User: The target is a catechol 2,3-dioxygenase-like lactoylglutathione lyase family enzyme from Actinomycetes: MPLPLPALHHVGLVVEDITAAAADYERRWNVTAGPVHDLTFPQAHVHGERLDLSARYSFIDTGASQIELIQPVSEASPYTEFLEANGGDGVHHLAYFVDTIDDYLDQLRAAGEPVDLVLDAVVPGGGRFVYLDGLAHGPVVELIETPR

The starting nanobody, numbered sequentially along its chain, is: QVQLVESGGGSVQAGGSLRLSCAASGSIASILLVGWFRQAPGKEREGVAALNTLSGSTYYANSVKGRFTVSLDNAKNTVYLQMNSLKPEDTALYYCAAARWWYESELSLDFYDYWGQGTQVTVSA

Here is the predicted structure of the unmutated complex.
């Protein structure tokens, strides 16, 4: 049975200065940004190459979904690539929690669809997330698998 | 914002049972984890049990496995901690907490940004 995308969980924005971006959102939109978390994802695959991925993250609650703010820390990352290509801050990805990432990837492959992983990262302690190229139709698609 | 209100604490004798409740309200749709933490006098706050609201998966500290059960009633937006076979060392202030994300462990404090005020559990010998 084909697997549909589930409900949208969050929109990811990549920003140059997460503290400034959070403050602007709070001031302009009367929202509260969560604390900034400095995270490292060891041995992530960025375009197939193993690198440590580090970034700063903050979540803004907007009800059923979230806005995720991301400031890159490590130099060779999808986030630095995005900032350079975009010429600054912007919407990077749409994110979805799924049961099993590989089931979605296998479905794409069986249908003859491209499977271009921009990022494949294991979360310390369990879980995984991937960035799939949105092709010409939109931002990156993120699939997230929580620990078992 | 998320508000969490604990209830169900009290005093019991060793071997007894209690059920704690955590009623959640506010912007709860994006909450990934609900966890129970406890703090005994003179000790650091520690994770006891957690539940992933998407998958239903549950996580327990080794000290409570087989004795405590965490569960969710979606209709009431309430998470329960059933505590059986209670021991004097379970005496603590029990907190409900919520997280929108995880990093290392579901029982780690790191991403639990929302906290209740706590409910006291006292287990006498």
């Amino acid at each position: 049975m084909p697997l549909p995308l589930p409900a949208l969980h969050h929109v990811g924005l990549v920003v140059e200065d997460i503290t400034a971006a959070a403050a602007d959102y709070e001031r302009r939109w009367n929202v509260t940004a969560g604390p900034v978390h400095d995270l490292t994802f060891p041995q992530a695959h960025v375009h197939g190459e193993r690198l440590d991925l580090s970034a700063r993250y903050s979540f803004i609650d907007t009800g059923a979904s979230q806005i995720e703010l991301i400031q890159p820390v490590s130099e060779a990352s999808p986030y630095t690539e995005f900032l350079e290509a975009n010429g600054g801050d912007g919407v990077h990805h749409l994110a979805y929690f799924v049961d099993t990432i590989d089931d979605y990837l296998d479905q794409l492959r069986a249908a003859g669809e491209p499977v271009d992983l921009v990022l494949d990262a294991v979360v310390p302690g369990g879980g995984r997330f991937v960035y799939l190229d949105g092709l010409a139709h939109g931002p990156v698609v993120e699939l997230i698998e929580t620990p078992r | 914002q998320v508000q969490l209100v604990e209830s169900g604490g009290g005093s019991v004798q060793a071997g007894g049972s209690l059920r704690l409740s955590c009623a959640a309200s506010g912007s709860i749709a994006s909450i990934l984890l609900v966890g129970w933490f406890r703090q005994a006098p003179g000790k650091e706050r520690e994770g006891v049990a957690a539940l992933n609201t998407l998958s239903g998966s549950t996580y327990y500290a080794n000290s409570v496995k087989g004795r405590f059960t965490v569960s969710l009633d979606n209709a009431k937006n309430t998470v329960y901690l059933q505590m059986n076979s209670l021991k004097p060392e379970d005496t603590a202030l029990y907190y409900c907490a919520a997280a929108r994300w995880w990093y290392e462990s579901e029982l780690s404090l790191d991403f639990y940004d929302y906290w209740g005020q706590g409910t006291q559990v006292t287990v006498s010998a």

Reply: All structures and binding effects here are computed predictions, not measurements.

User: In the binder's CDR3, R100 lies against target D61 and Q66, forming a salt bridge with D61. After R100G, how well does it bind?

Reply: Probably far less well than the starting template. No reliable pose emerges, plausibly because glycine has no side chain to reach D61.

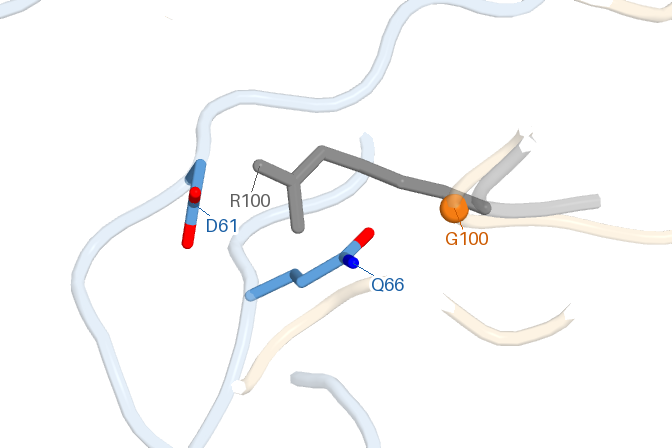
R100G near target D61 and Q66, with the old side chain gray, the new orange and target residues blue. Throughout, dashed lines are the polar contacts of just the one model drawn; the discussion ignores those that don't recur across predictions.

User: Binder L32 touches target F97 and T146; Y103 touches target L39, T40, F41 and P124, hydrogen-bonding to T40's backbone; E104 grazes target P124 and G125. What word describes L32W, Y103F and E104Q together?

Reply: Decline, predicted to be large. The candidate has no dependable pose, and no single swap can be blamed.

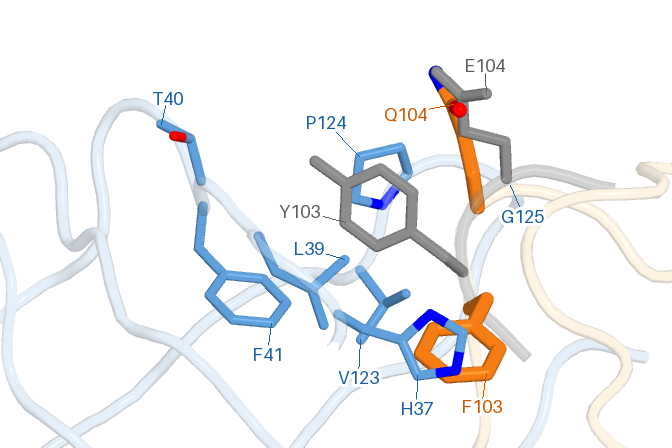
Y103F and E104Q near target L39, T40, F41 and P124.

User: How does R100E, replacing the partner of target D61, alter the interaction?

Reply: It is predicted to be greatly diminished. The pose is uncertain, but glutamate would likely repel D61.

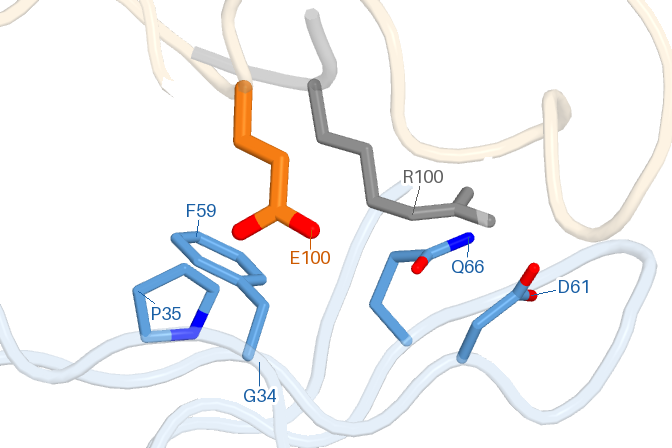
R100E near target F59, D61 and Q66.

User: Binder W102 nestles among target F97, V123, I144, T146 and P147, hydrogen-bonding to G126's backbone. Is W102L favourable?

Reply: Strongly unfavourable in the prediction, with no convincing pose. Leucine cannot donate that bond and probably underfills this largely nonpolar site.

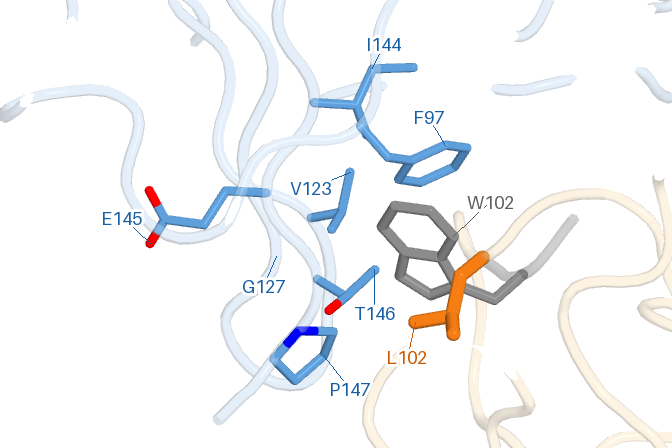
W102L among target F97, V123, I144 and P147.

User: CDR3's F111 rests on target H37 and L39. How well does the F111G candidate bind?

Reply: Probably much less well. Glycine makes no lasting contact, and binder Y103 leaves target T40 for H37. Removing the ring may unsettle the loop.

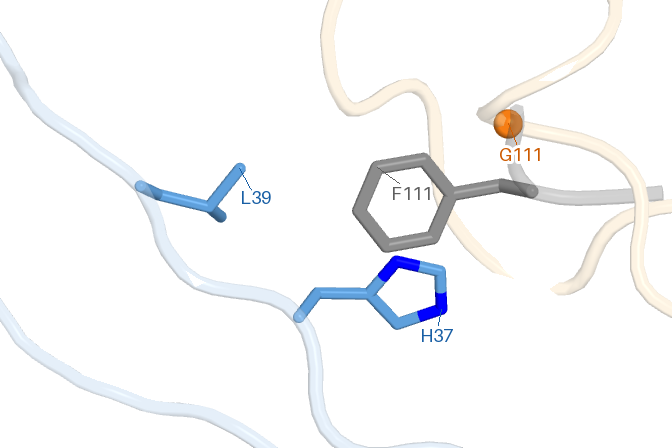
F111G beside target H37 and L39.

User: Binder N52 hydrogen-bonds to target T146, R100 pairs with target D61, and D110 brushes target H37. In brief, what follows from N52S, R100F and D110W?

Reply: A steep predicted decline, without a trustworthy pose. Phenylalanine offers D61 no hydrogen bond, though either other swap could contribute.

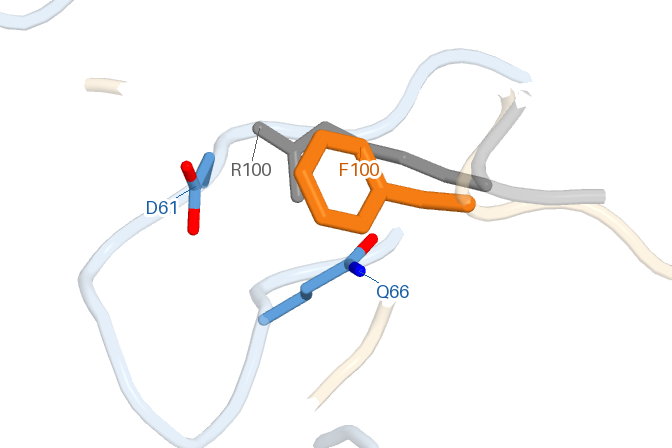
R100F near target D61 and Q66.

User: Binder Y103, F111 and D113 cover target P35, H37, L39 through F41, and P124. How do Y103L, F111L and D113H alter the interaction?

Reply: It is sharply diminished in the model. L103 meets target L39, Y57 and F59, L111 loses steady contact, and H113 only grazes target T32. Losing both aromatic rings may be costly, but the effects are entangled.

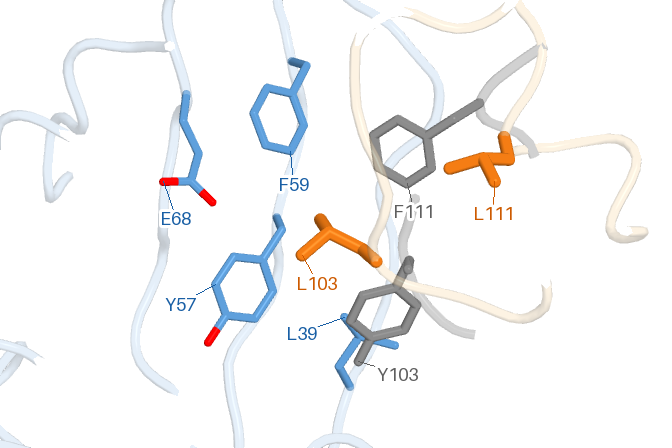
Y103L and F111L near target L39, Y57 and F59, with the old binder overlaid on the new pose.

User: Back at binder W102, between target F97, V123 and I144, is W102Y favourable?

Reply: Unfavourable, by prediction. Tyrosine keeps target V123, T146, P147 and the G126 bond but loses F97 and I144, suggesting that the site needs tryptophan's breadth.

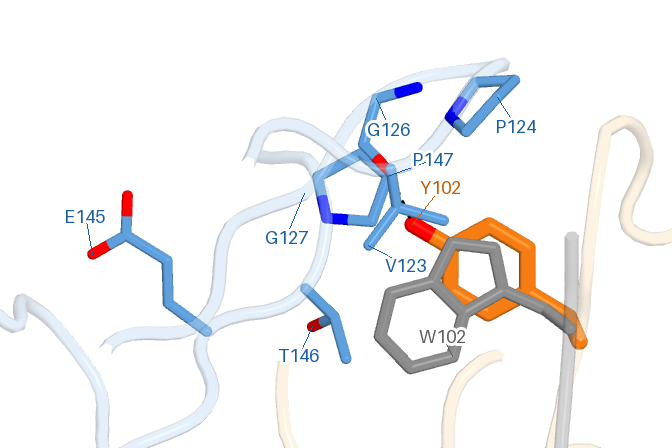
W102Y near target V123, G126, T146 and P147.

User: CDR2's S55 has no consistent target contact. How is binding after S55A?

Reply: Probably weaker. Alanine just brushes target T146, and the contacts don't explain the loss.

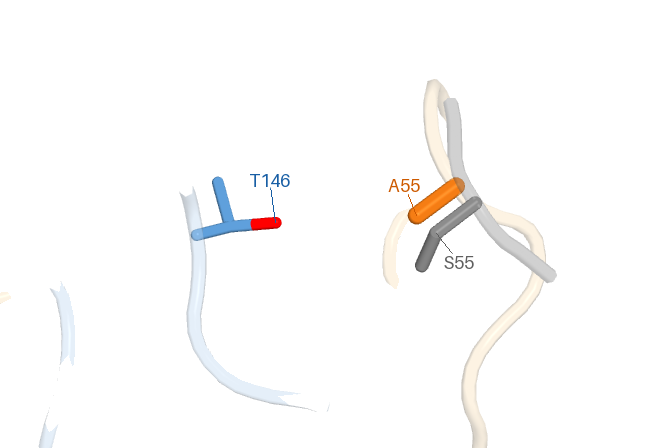
S55A beside target T146.

User: What word describes R100Y, replacing the arginine against target D61 and Q66?

Reply: Improvement, as predicted, so this becomes the template. Tyrosine keeps both neighbours, hydrogen-bonds to D61 and adds target F59. Binder V2 gains a bond to target D61 as S27 loses one, and S30 gains bonds to target H9 and G63. Ring packing plus a hydrogen-bond donor apparently outweighs the salt bridge.

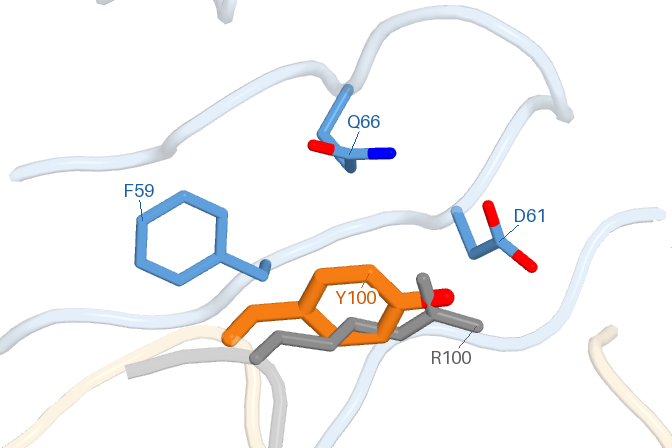
R100Y near target F59, D61 and Q66.

User: Binder L54 touches target F97, S105 has no steady partner, and F111 covers target H37 and L39. How do L54K, S105D and F111S alter the interaction?

Reply: It is predicted to be enhanced, and all three join Y100 in the template. K54 reaches target F97 and T146, while D105 and S111 make no stable contact. Binder Y100 gains a bond to target Q66, and Y103 shifts toward target H37. Lysine's reach may help offset the lost ring, though this candidate alone cannot show that.

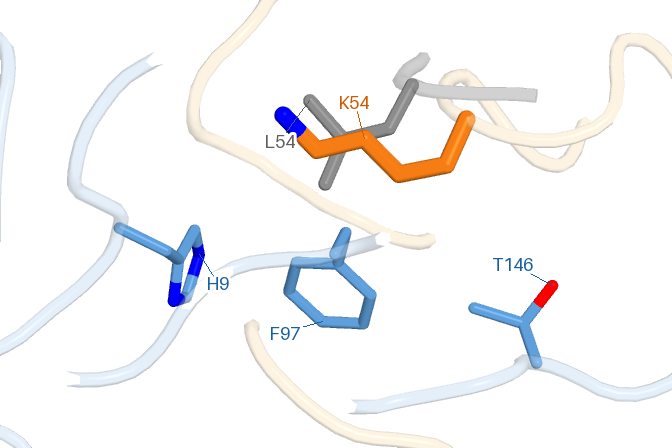
L54K near target H9, F97 and T146.

User: Binder S30 bonds to target H9, G63 and Q66; K54 touches target F97 and T146; Y100 bonds to target D61 and Q66. Are S30G, K54L and Y100K favourable together?

Reply: Very unfavourable, as computed, with no reliable pose. Losing the serine hydroxyl, lysine's reach or the tyrosine ring could each matter.

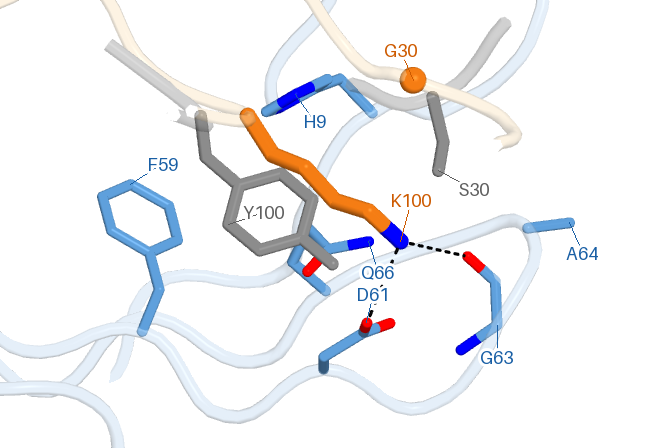
Y100K and S30G near target H9, D61, G63 and Q66.

User: How well does the template bind after K54L alone, beside target F97 and T146?

Reply: Probably far less well. Leucine keeps F97 but loses T146. This reversal isolates K54 as important, perhaps because its longer chain spans both residues.

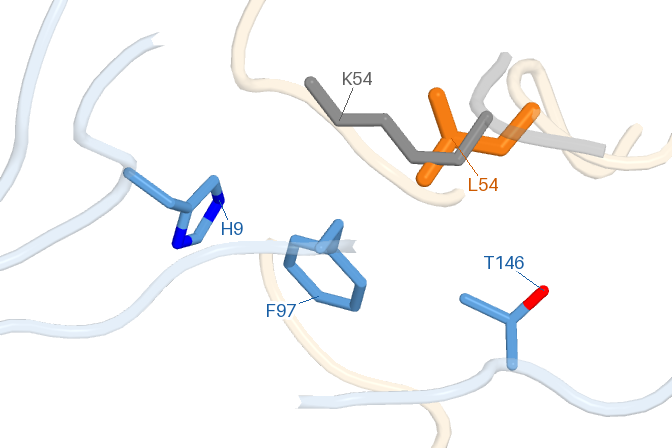
K54L near target H9, F97 and T146.

User: Binder S30 bonds to target H9, G63 and Q66, S57 grazes target R148, and Y59 bonds to R148's backbone. What word sums up S30I, S57L and Y59F?

Reply: Decline, the prediction says. I30 keeps its backbone bond to target H9 but loses the other bonds. L57 leans on target R148, while binder F59 loses contact. Added packing seemingly cannot replace the hydroxyls.

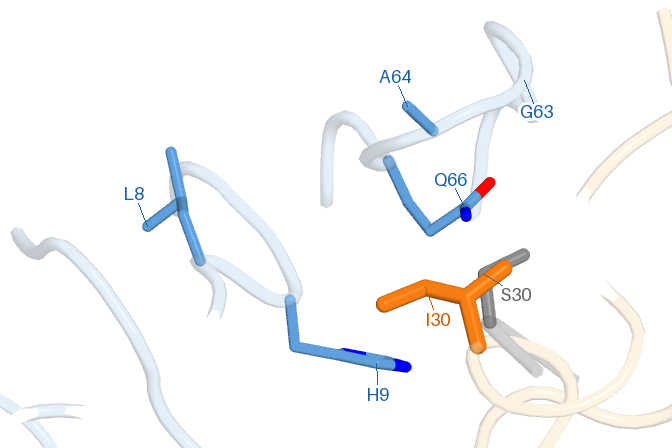
S30I near target H9, G63, A64 and Q66.

User: Binder S27 skims target G63 and A64, while S57 and Y59 meet target R148. How do S27P, S57T and Y59H alter the interaction?

Reply: They leave predicted binding about the same, so the template stays. P27 settles against target G63 and A64, and T57 against R148, but H59 loses contact. Gains and losses may cancel.

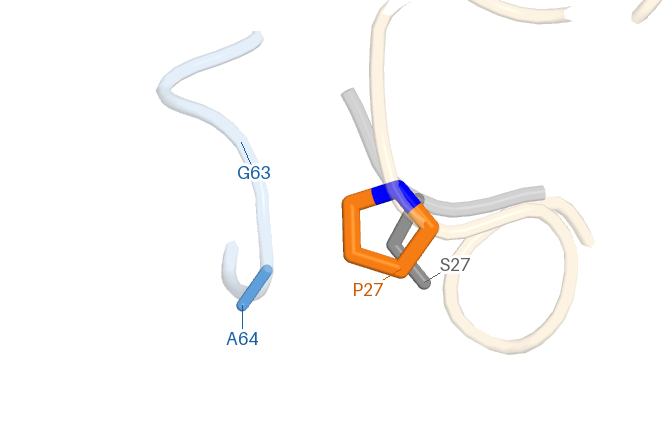
S27P beside target G63 and A64.

User: Binder Y103 now rests on target H37 and L39. Is Y103K favourable?

Reply: Markedly unfavourable in the model. Lysine touches and hydrogen-bonds to H37 but abandons L39, which probably prefers a broad, less polar partner.

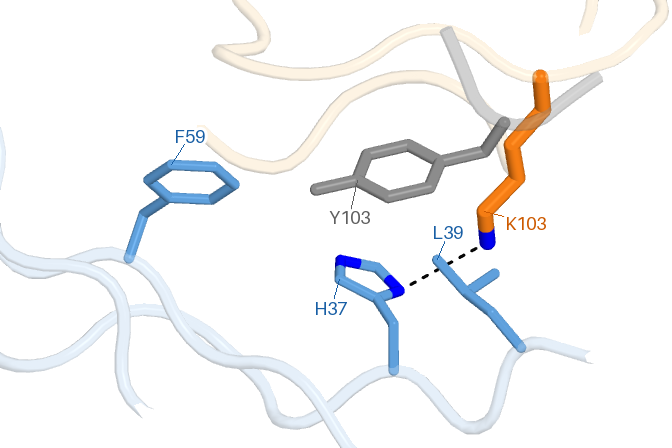
Y103K near target H37, L39 and F59.

User: Binder N52, Y59 and D113 hydrogen-bond to target T146, R148 and H37 respectively, and D113 also touches target P35. How is binding after N52R, Y59F and D113L?

Reply: Probably much weaker. No dependable pose results, perhaps because several polar anchors change at once.

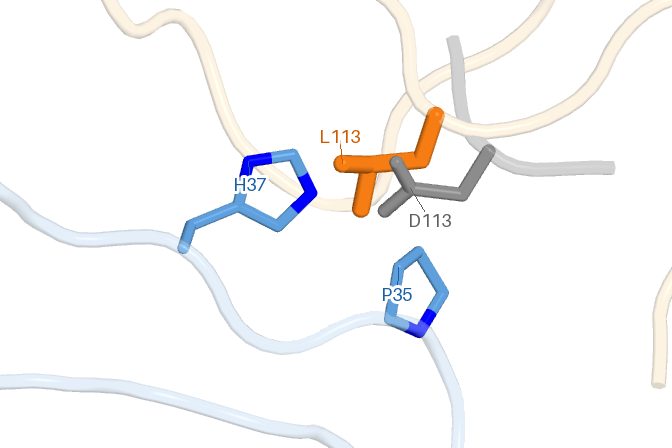
D113L beside target P35 and H37.

User: Which design is best overall?

Reply: The template carrying L54K, R100Y, S105D and F111S, predicted to bind far better than the start: QVQLVESGGGSVQAGGSLRLSCAASGSIASILLVGWFRQAPGKEREGVAALNTKSGSTYYANSVKGRFTVSLDNAKNTVYLQMNSLKPEDTALYYCAAAYWWYEDELSLDSYDYWGQGTQVTVSA

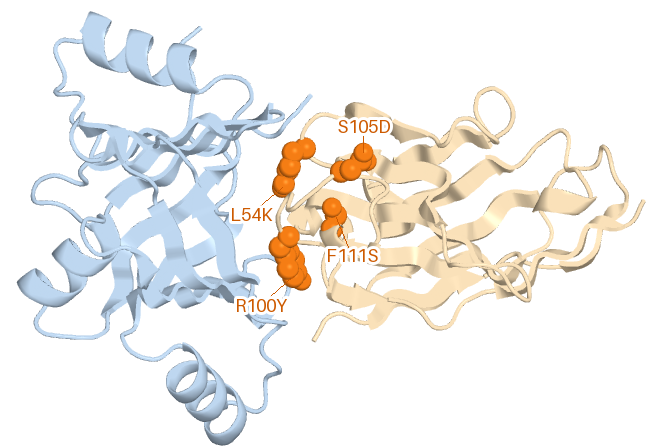
The final complex, with the target pale blue, the binder pale orange and changed side chains as orange spheres.

User: What does this target want from a binder?

Reply: The predictions favour an aromatic run in CDR3 against the target's strands. Binder position 100 does best with tyrosine, offering a ring to target F59 and hydrogen bonds to D61 and Q66. W102 fills the site around target V123, I144 and P147, and Y103 covers target H37 and L39. W101 meets target F129 and I144, though no swap tests it.

In CDR2, they favour lysine at 54, spanning target F97 and T146, and serine at 55. The binder's hydrogen-bonding S30, N52 and D113 look worth keeping, on evidence from combined swaps only.

They argue against glycine or an acid at 100, smaller side chains at 102, lysine at 103 and leucine at 54. Glycine at 111 is also disfavoured, although serine is tolerated there alongside K54 and D105.